A nanobody against a Bacillaceae anti-anti-sigma factor

The target is an anti-anti-sigma factor from Bacillaceae, possibly a single domain of that protein. Its binding site comprises the edge of a β-strand, the flanking loops and the largely hydrophobic face of a neighbouring helix.

Target sequence: MSLTVNKKVKGKTLILKVKGVLDISTVHVIASYLKEIDHIETLIFDLSDLELIDSTGIGTILNAIYLSQEKHISN

Starting nanobody: QVKLEESGGGSVQTGGSLRLTCAASGRIDDDYIVGWFRQAPGKEREFVSGIVLINGVAGYADSVKGRFTISRDNAKNTVDLQMNSLKPEDTAIYYCAAFNTLDIDLRRGDNIYWGQGTQVTVSS

The two are predicted to dock like this:
Amino acid sequence: MSLTVNKKVKGKTLILKVKGVLDISTVHVIASYLKEIDHIETLIFDLSDLELIDSTGIGTILNAIYLSQEKHISN
Amino acid sequence: QVKLEESGGGSVQTGGSLRLTCAASGRIDDDYIVGWFRQAPGKEREFVSGIVLINGVAGYADSVKGRFTISRDNAKNTVDLQMNSLKPEDTAIYYCAAFNTLDIDLRRGDNIYWGQGTQVTVSS
């Protein structure tokens, strides 16, 4: 089970091209890039070469979507 | 924008089958993952199944593997969940969701579109 992630940053956009298997044994690779998004406004997951995903993999993508939700913002 | 509408819910006995349909009224082609989630009374909403639309890769929660099948119908612009061998523990409101993977705005929380939910009740 292997995962390859190619990272590209253009301005405030982070592009993660994901190849292979995104599951409980490989999600940590994605999580490490999510720690580095301090100045990123837009995230792109290119999943065209994804071979398999499980519930943990989907949860990792959802967590990236909810990063700003952890702040107490009234609007 | 994307609007989602679930259908196919209802009541069935243990061992029965239901087919849920998530119909979209906007474009949800290759830039989305479409998933089914469910929420039983007093519990948190939980992931059931999802499908990556660009290549058809599907994932399942352990509790439904082998019993549920998610599929996409490009002609109808729908994502279906075939639920076989239903158990009382599958009783919940089932929600369809679409989340954009190609333009996730990290400064806003509006990257997921949810349907209204459809009730599934499995009697013993």
């Amino acid at each position: 089970m292997s995962l390859t992630v190619n990272k590209k940053v253009k301005g405030k956009t982070l592009i993660l091209k994901v190849k292979g298997v995104l599951d409980i044994s490989t999600v940590h690779v994605i999580a490490s890039y999510l720690k580095e998004i301090d100045h990123i406004e837009t995230l792109i997951f290119d999943l065209s070469d994804l071979e398999l995903i499980d519930s943990t993999g989907i949860g990792t993508i959802l967590n990236a979507i909810y990063l700003s939700q952890e702040k107490h913002i009234s609007n | 924008q994307v609007k989602l509408e679930e259908s196919g819910g209802g009541s069935v006995q243990t061992g029965g089958s239901l087919r849920l349909t998530c119909a979209a009224s906007g474009r949800i082609d290759d830039d989305y993952i479409v998933g089914w989630f469910r929420q039983a009374p007093g519990k948190e909403r939980e992931f059931v199944s999802g499908i990556v639309l660009i290549n058809g890769v599907a994932g399942y929660a352990d509790s439904v593997k082998g019993r549920f099948t998610i599929s996409r119908d490009n002609a109808k612009n729908t994502v279906d969940l075939q639920m076989n061998s239903l158990k009382p523990e599958d009783t919940a409101i089932y929600y369809c969701a679409a989340f954009n993977t190609l333009d996730i705005d990290l400064r806003r929380g509006d990257n997921i579109y949810w349907g209204q939910g459809t009730q599934v009740t499995v009697s013993s």

Residues are numbered sequentially along each chain, not by an antibody scheme. All structures and binding effects described here are computed, and none is measured. Each step mutates the nanobody in the best design so far and is compared with that design.

Step 1. With arginine in place of Leu102 in CDR3, predicted affinity is higher, and the mutation is carried forward. Both side chains lie against target Ile44, so the contacts alone do not explain the gain. Arginine plausibly preserves the packing with its aliphatic stem while bringing a positive charge near target Asp46.

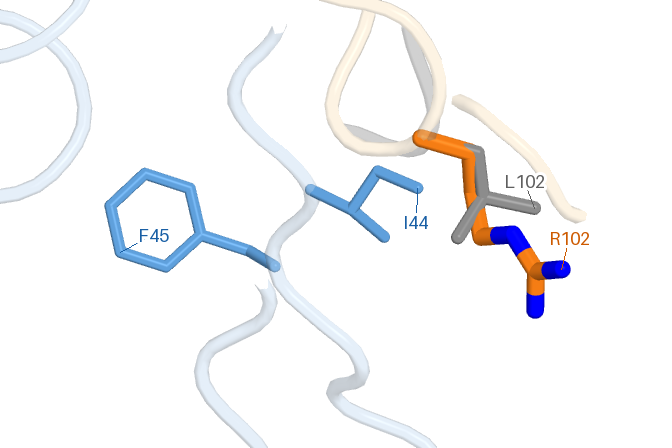
Arginine (new, orange) in place of Leu102 (old, gray), with target Ile44 and Phe45 (blue). The close-ups each come from a single predicted structure, whose polar contacts are dashed; only those that persist from model to model count as bonds in the text.

Step 2. Glycine in place of Arg107 in CDR3 leaves predicted affinity about the same and is not kept. The arginine packs and forms a salt bridge with target Glu41, and hydrogen-bonds to target His72 through backbone. Glycine holds no stable contact, which suggests that these interactions contribute little overall.

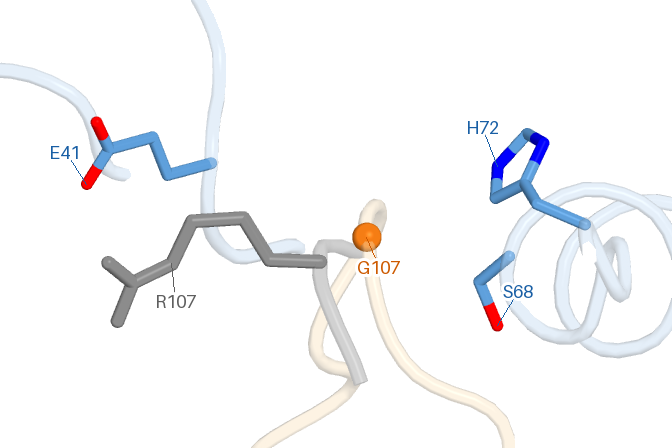
Glycine in place of Arg107, with target Glu41, Ser68 and His72.

Step 3. Valine in place of Ile54 and asparagine in place of Gly56, both in CDR2, make no appreciable difference to predicted affinity, and neither is retained. The shorter valine still meets target Leu47 and Ser48, while position 56 has no lasting contact either way. Nanobody Arg102 gains a salt bridge to target Asp46, without evident net benefit.

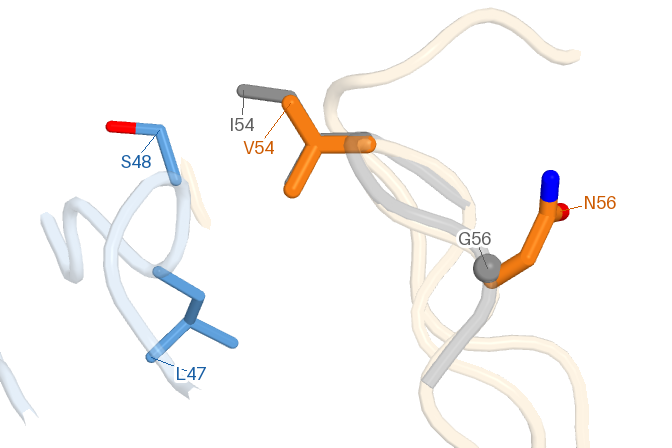
Valine in place of Ile54 and asparagine in place of Gly56, with target Leu47 and Ser48.

Step 4. This step puts asparagine in place of Gly50 and serine in place of Asn55 in CDR2, with tyrosine in place of Arg107 and phenylalanine in place of Arg108 in CDR3. Predicted affinity is far lower, and the set is discarded. No reliable binding geometry emerges, so the cause is uncertain. Serine may be too short to reproduce the hydrogen bonds from Asn55 to the backbone of target Leu47 and Leu50, and a side chain at position 50 may crowd target Ile58.

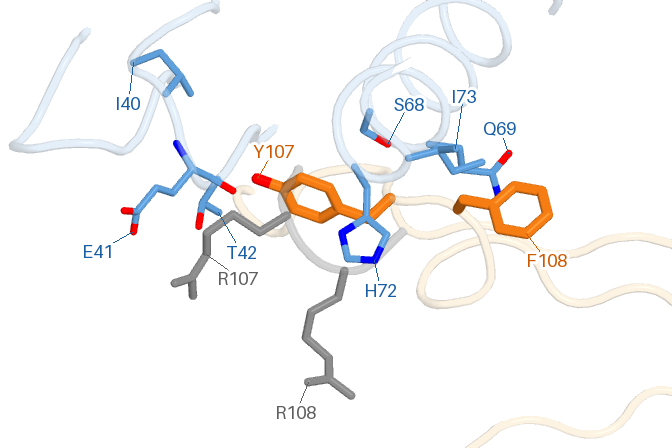
Tyrosine in place of Arg107 and phenylalanine in place of Arg108, overlaid on the earlier design's pose, with target Glu41, Ser68, Gln69 and His72.

Step 5. Arginine in place of Gly59 in CDR2 is combined with histidine in place of Thr101, lysine in place of Arg102 and aspartate in place of Asn111 in CDR3. Predicted affinity is much lower, and none is kept. The complex cannot be modelled with confidence. Beforehand, Gly59 grazes target Ile53, Thr101 pairs with the backbone of target Phe45, Arg102 rests on target Ile44, and Asn111 contacts target Ile65 and Ser68. Disturbing any of these could be responsible.

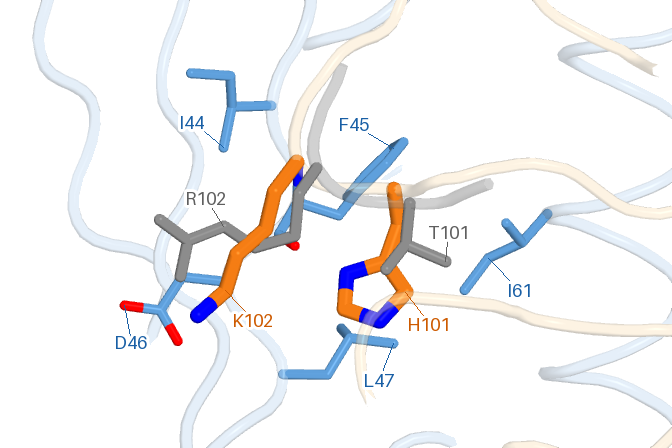
Histidine in place of Thr101 and lysine in place of Arg102, with target Ile44, Phe45 and Asp46.

Step 6. Aspartate in place of Asn55 and proline in place of Ala58, both in CDR2, give lower predicted affinity and are dropped. The hydrogen bonds to the backbone of target Leu47 and Leu50 disappear, while position 58 brushes target Ile53 as before. Unlike asparagine, aspartate cannot donate a side-chain hydrogen bond to a carbonyl. This is a likely explanation, although proline may also strain the backbone.

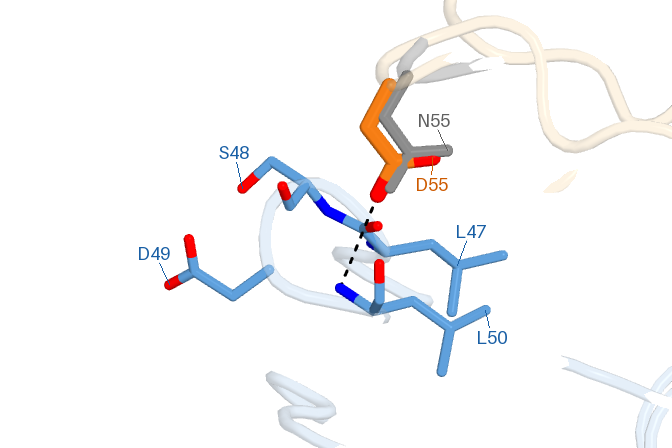
Aspartate in place of Asn55, with target Leu47, Ser48, Asp49 and Leu50.

Step 7. With arginine in place of Gly59 and lysine in place of Arg107, predicted affinity is far lower, and the pair is rejected. The model finds no dependable placement for the nanobody. Lysine conserves the charge at a position that tolerates even glycine, so suspicion falls on Arg59, which also appears in step 5. A long, charged side chain may not fit beside target Ile53, though it is never tested alone.

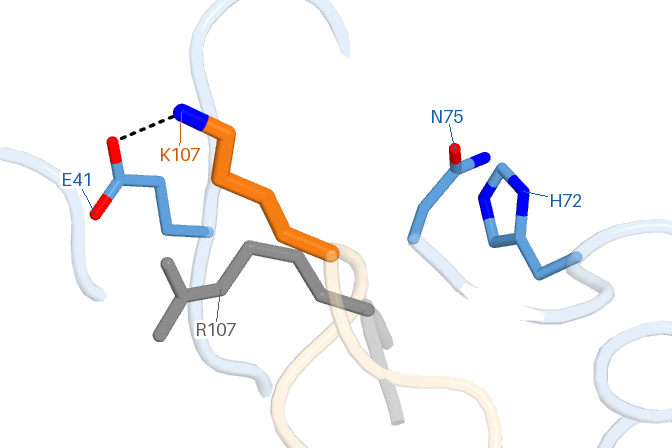
Lysine in place of Arg107, with target Glu41, His72 and Asn75.

Step 8. Leucine in place of Ile54 in CDR2 accompanies tyrosine in place of Asn100, methionine in place of Leu106 and leucine in place of Gly109 in CDR3. Predicted affinity is lower, so these are set aside. Positions 54 and 100 keep their contacts. Met106 retains the packing around target Ile37, Ile40 and Leu43 and also reaches target His72, while Leu109 engages target Gln69 and Ile73. The loss is not explained by these contacts, which actually grow more extensive.

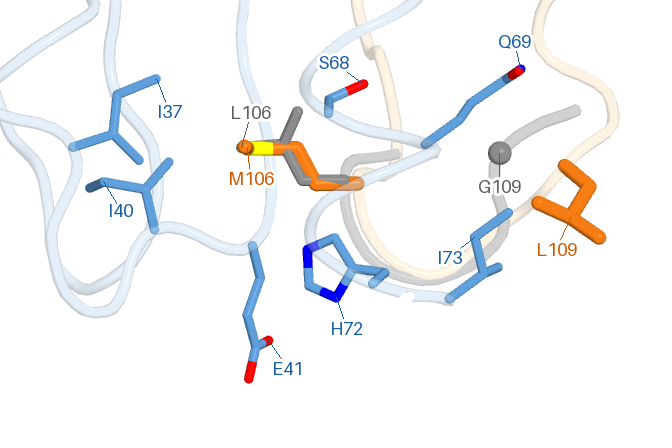
Methionine in place of Leu106 and leucine in place of Gly109, with target Ile37, Ile40, Gln69, His72 and Ile73.

Step 9. Valine in place of Phe99 and histidine in place of Ile104, both in CDR3, yield far lower predicted affinity and are not adopted. Val99 keeps target Ile65 but no longer reaches target Leu62. His104 loses both the packing against target Leu43, Phe45 and Ile65 and the backbone pairing with Leu43. The nanobody shifts, and its Arg107 and Ile112 stop packing on target Glu41 and Tyr66, respectively. A smaller side chain and a more polar one probably leave this hydrophobic surface poorly covered, but their effects cannot be separated.

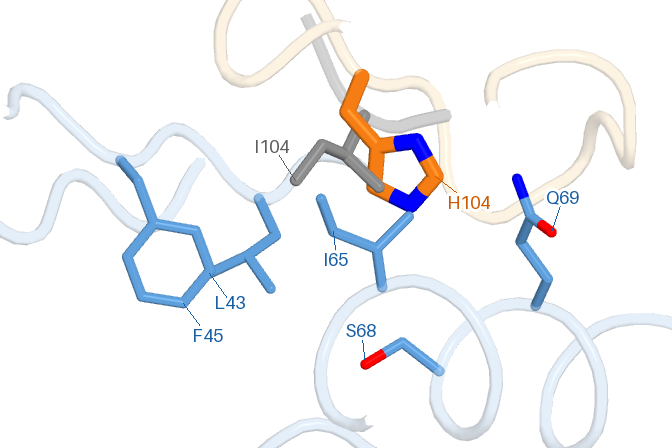
Histidine in place of Ile104, with target Leu43, Phe45 and Ile65.

Step 10. Here CDR2 carries arginine in place of Val52 and phenylalanine in place of Asn55, and CDR3 carries tyrosine in place of Asp103 and tyrosine in place of Arg108. Predicted affinity is much lower, and the variant is abandoned. Without a credible modelled complex, any explanation is tentative. The CDR3 residues touch the target only lightly beforehand, whereas Arg52 puts charge where valine packs on target Leu47, and Phe55 cannot supply asparagine's hydrogen bonds.

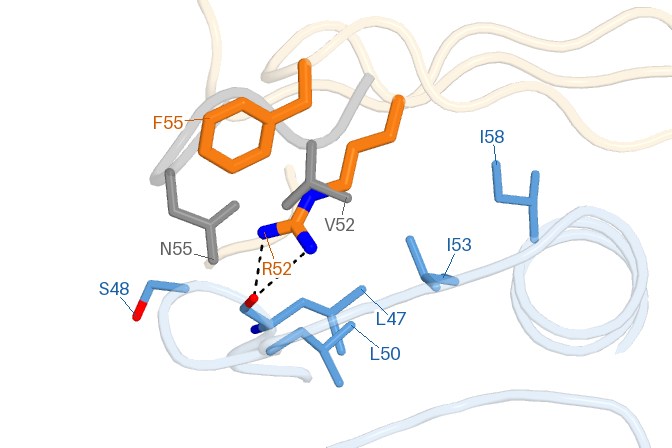
Arginine in place of Val52 and phenylalanine in place of Asn55, with target Leu47, Ser48 and Leu50.

Step 11. Predicted affinity with leucine in place of Ile104 is lower, so isoleucine stays. Leucine retains the backbone pairing with target Leu43 and packs against the same residues. Elsewhere, nanobody Ile112 gains target Gln69 and nanobody Val57 loses target Glu51. Hydrophobicity alone thus seems insufficient at position 104, where β-branched isoleucine may better suit the strand conformation and the available space.

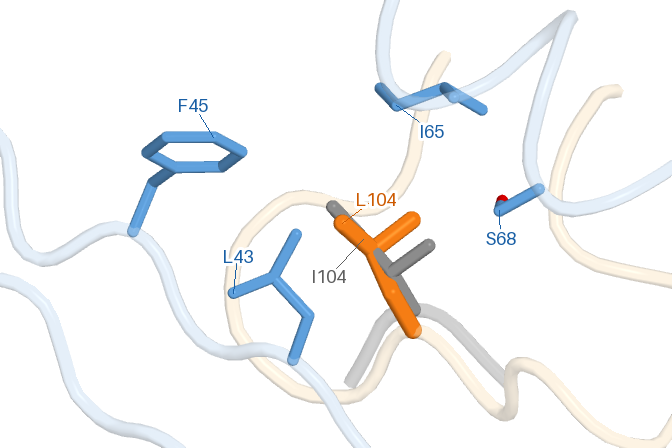
Leucine in place of Ile104, with target Leu43, Phe45 and Ile65.

Step 12. Tyrosine in place of Asp103 and lysine in place of Asp105, both in CDR3, leave predicted affinity essentially unchanged and are not kept. Tyr103 gains packing on target Ile44, while Lys105, like the aspartate, only skims target Glu41 and Ser68. Nanobody Phe99 loses its packing on target Ile65, as does Arg107 on target Glu41, so gains and losses may cancel.

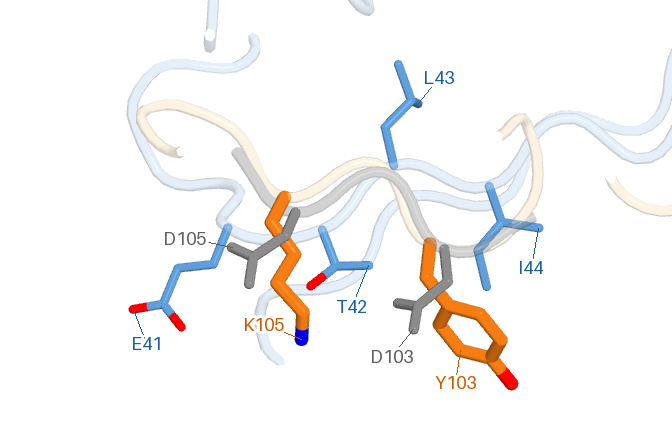
Tyrosine in place of Asp103 and lysine in place of Asp105, with target Glu41, Thr42, Leu43 and Ile44.

Step 13. With tryptophan in place of Phe99 and glutamine in place of Asn111, both in CDR3, predicted affinity is higher, and this becomes the best design so far. The larger ring keeps target Leu62 and Ile65 and extends to target Ile58. Gln111 gives up the packing on target Ile65 and the hydrogen bond to target Ser68, while nanobody Arg102 forms a salt bridge with target Asp46. Fuller coverage of the helix is a plausible cause, although neither mutation is isolated.

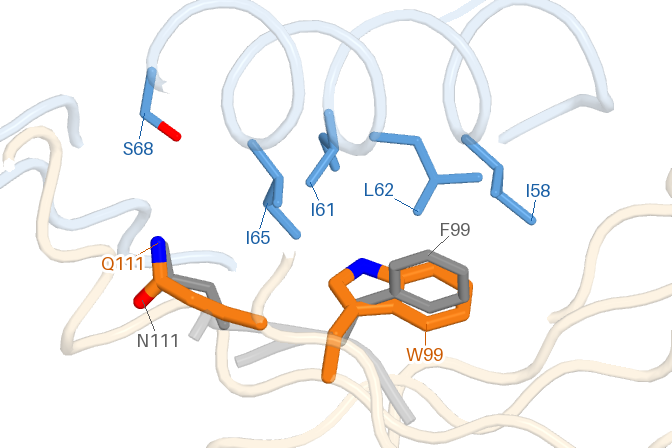
Tryptophan in place of Phe99 and glutamine in place of Asn111, with target Ile58, Leu62, Ile65 and Ser68.

Step 14. Valine in place of Ile54, now on its own, leaves predicted affinity about level and is not retained. Isoleucine here contacts target Ser48, and valine contacts both that residue and target Leu47. Either β-branched side chain appears adequate against this loop.

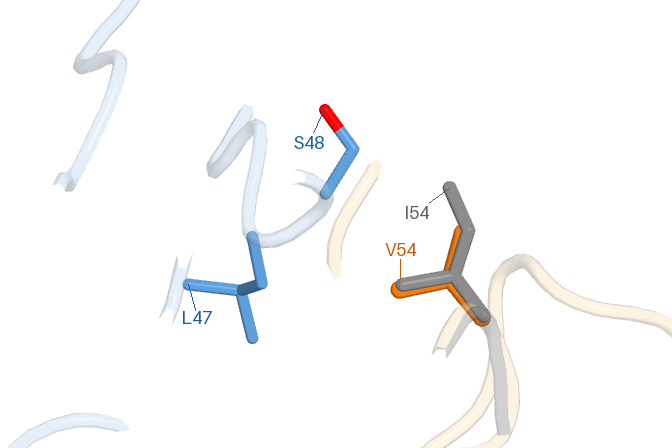
Valine in place of Ile54, with target Leu47 and Ser48.

Step 15. Glycine in place of Arg107 and aspartate in place of Arg108 produce little change in predicted affinity, and the best design so far stands. The salt bridge to target Glu41 goes, while position 108 keeps a backbone hydrogen bond with target Ser68 despite its reversed charge. This part of CDR3 appears not to need positive charge.

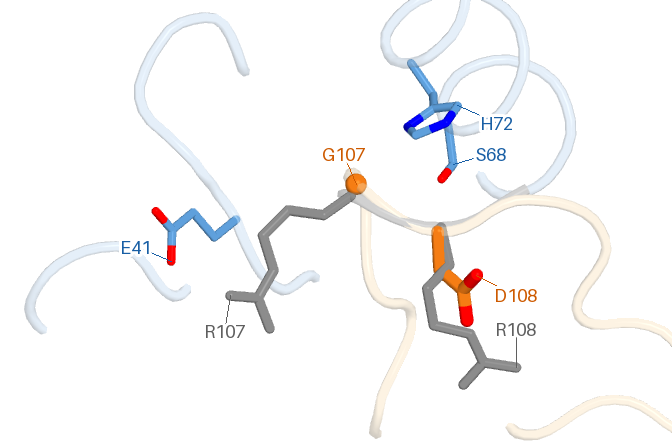
Glycine in place of Arg107 and aspartate in place of Arg108, with target Glu41, Ser68 and His72.

Step 16. This step combines valine in place of Ile54, arginine in place of Asp105, glycine in place of Arg107 and proline in place of Gly109. Predicted affinity is higher, and all are carried forward. Val54 still meets target Ser48, and Pro109 only grazes target Gln69. Arg105 packs and hydrogen-bonds with target Thr42, while Gly107 trades the salt bridge for a backbone hydrogen bond with target Ser68. Nanobody Gln111 now hydrogen-bonds to target Ser68 and Gln69, although Leu106 loses its packing on target Leu43. Because Val54 and Gly107 are each neutral alone, the gain probably arises from Arg105, Pro109 or a joint reshaping of CDR3.

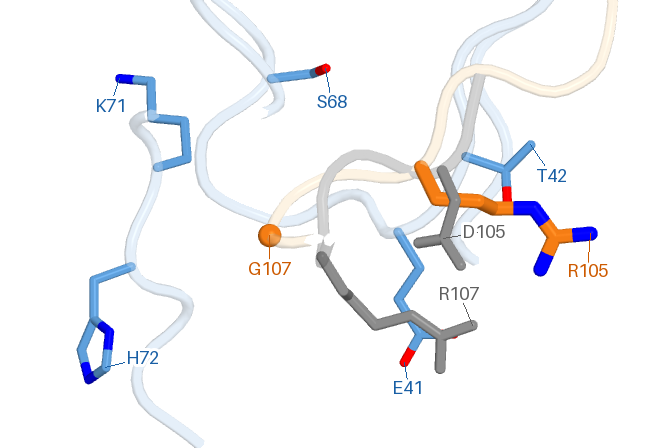
Glycine in place of Arg107 and arginine in place of Asp105, with target Glu41, Thr42 and Ser68.

Step 17. Predicted affinity with valine in place of Thr101 in CDR3 is about the same, and threonine remains. Valine preserves the backbone pairing with target Phe45 and adds packing against it, while nanobody Arg105 loses its hydrogen bond to target Thr42. The threonine hydroxyl therefore seems dispensable.

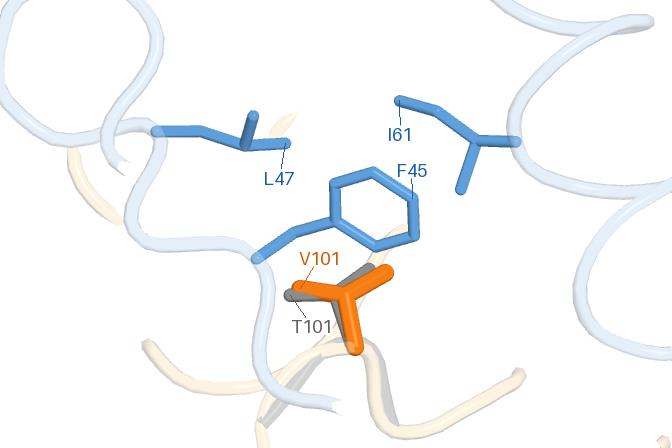
Valine in place of Thr101, with target Phe45, Leu47 and Ile61.

The best design overall is that of step 16, which carries Val54, Trp99, Arg102, Arg105, Gly107, Pro109 and Gln111. Its interface is modelled with confidence, and its predicted affinity is far higher than that of the starting nanobody.

Final nanobody: QVKLEESGGGSVQTGGSLRLTCAASGRIDDDYIVGWFRQAPGKEREFVSGIVLVNGVAGYADSVKGRFTISRDNAKNTVDLQMNSLKPEDTAIYYCAAWNTRDIRLGRPDQIYWGQGTQVTVSS

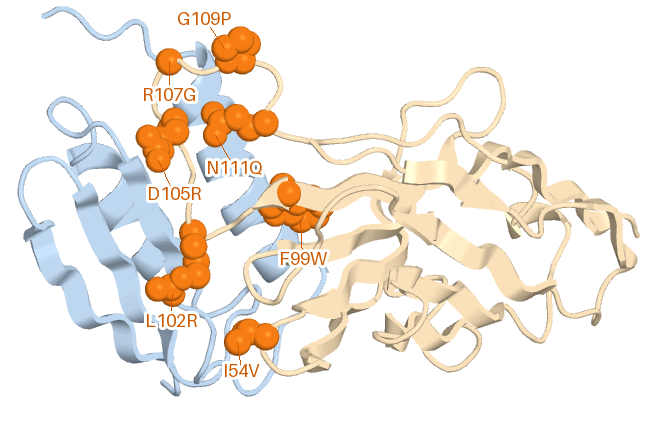
The final complex, with the target in pale blue, the nanobody in pale orange and side chains that differ from the start as orange spheres.

The predictions favor a CDR3 that runs along the target's strand, with nanobody positions 101, 104 and 106 pairing with the backbone of target Phe45, Leu43 and Glu41. Isoleucine is preferred at 104, threonine or valine serves at 101, and Leu106 packs against target Ile37 and Ile40. Arginine is favored over leucine at 102, near target Asp46, and arginine at 105 accompanies a gain.

Against the helix, the predictions favor broad hydrophobic coverage, with a large aromatic residue at nanobody position 99, supported by Ile112 and framework Phe37 and Phe47. In CDR2, they favor asparagine at 55 to hydrogen-bond with the target's loop backbone, flanked by compact hydrophobic residues at 52, 54 and 57. The salt bridge from position 107 appears unnecessary.

The clearest change to avoid is leucine at nanobody position 104. On the weaker evidence of combined mutations, the predictions also disfavor histidine there, a small residue at 99, replacement of Asn55, and arginine at 52 or 59.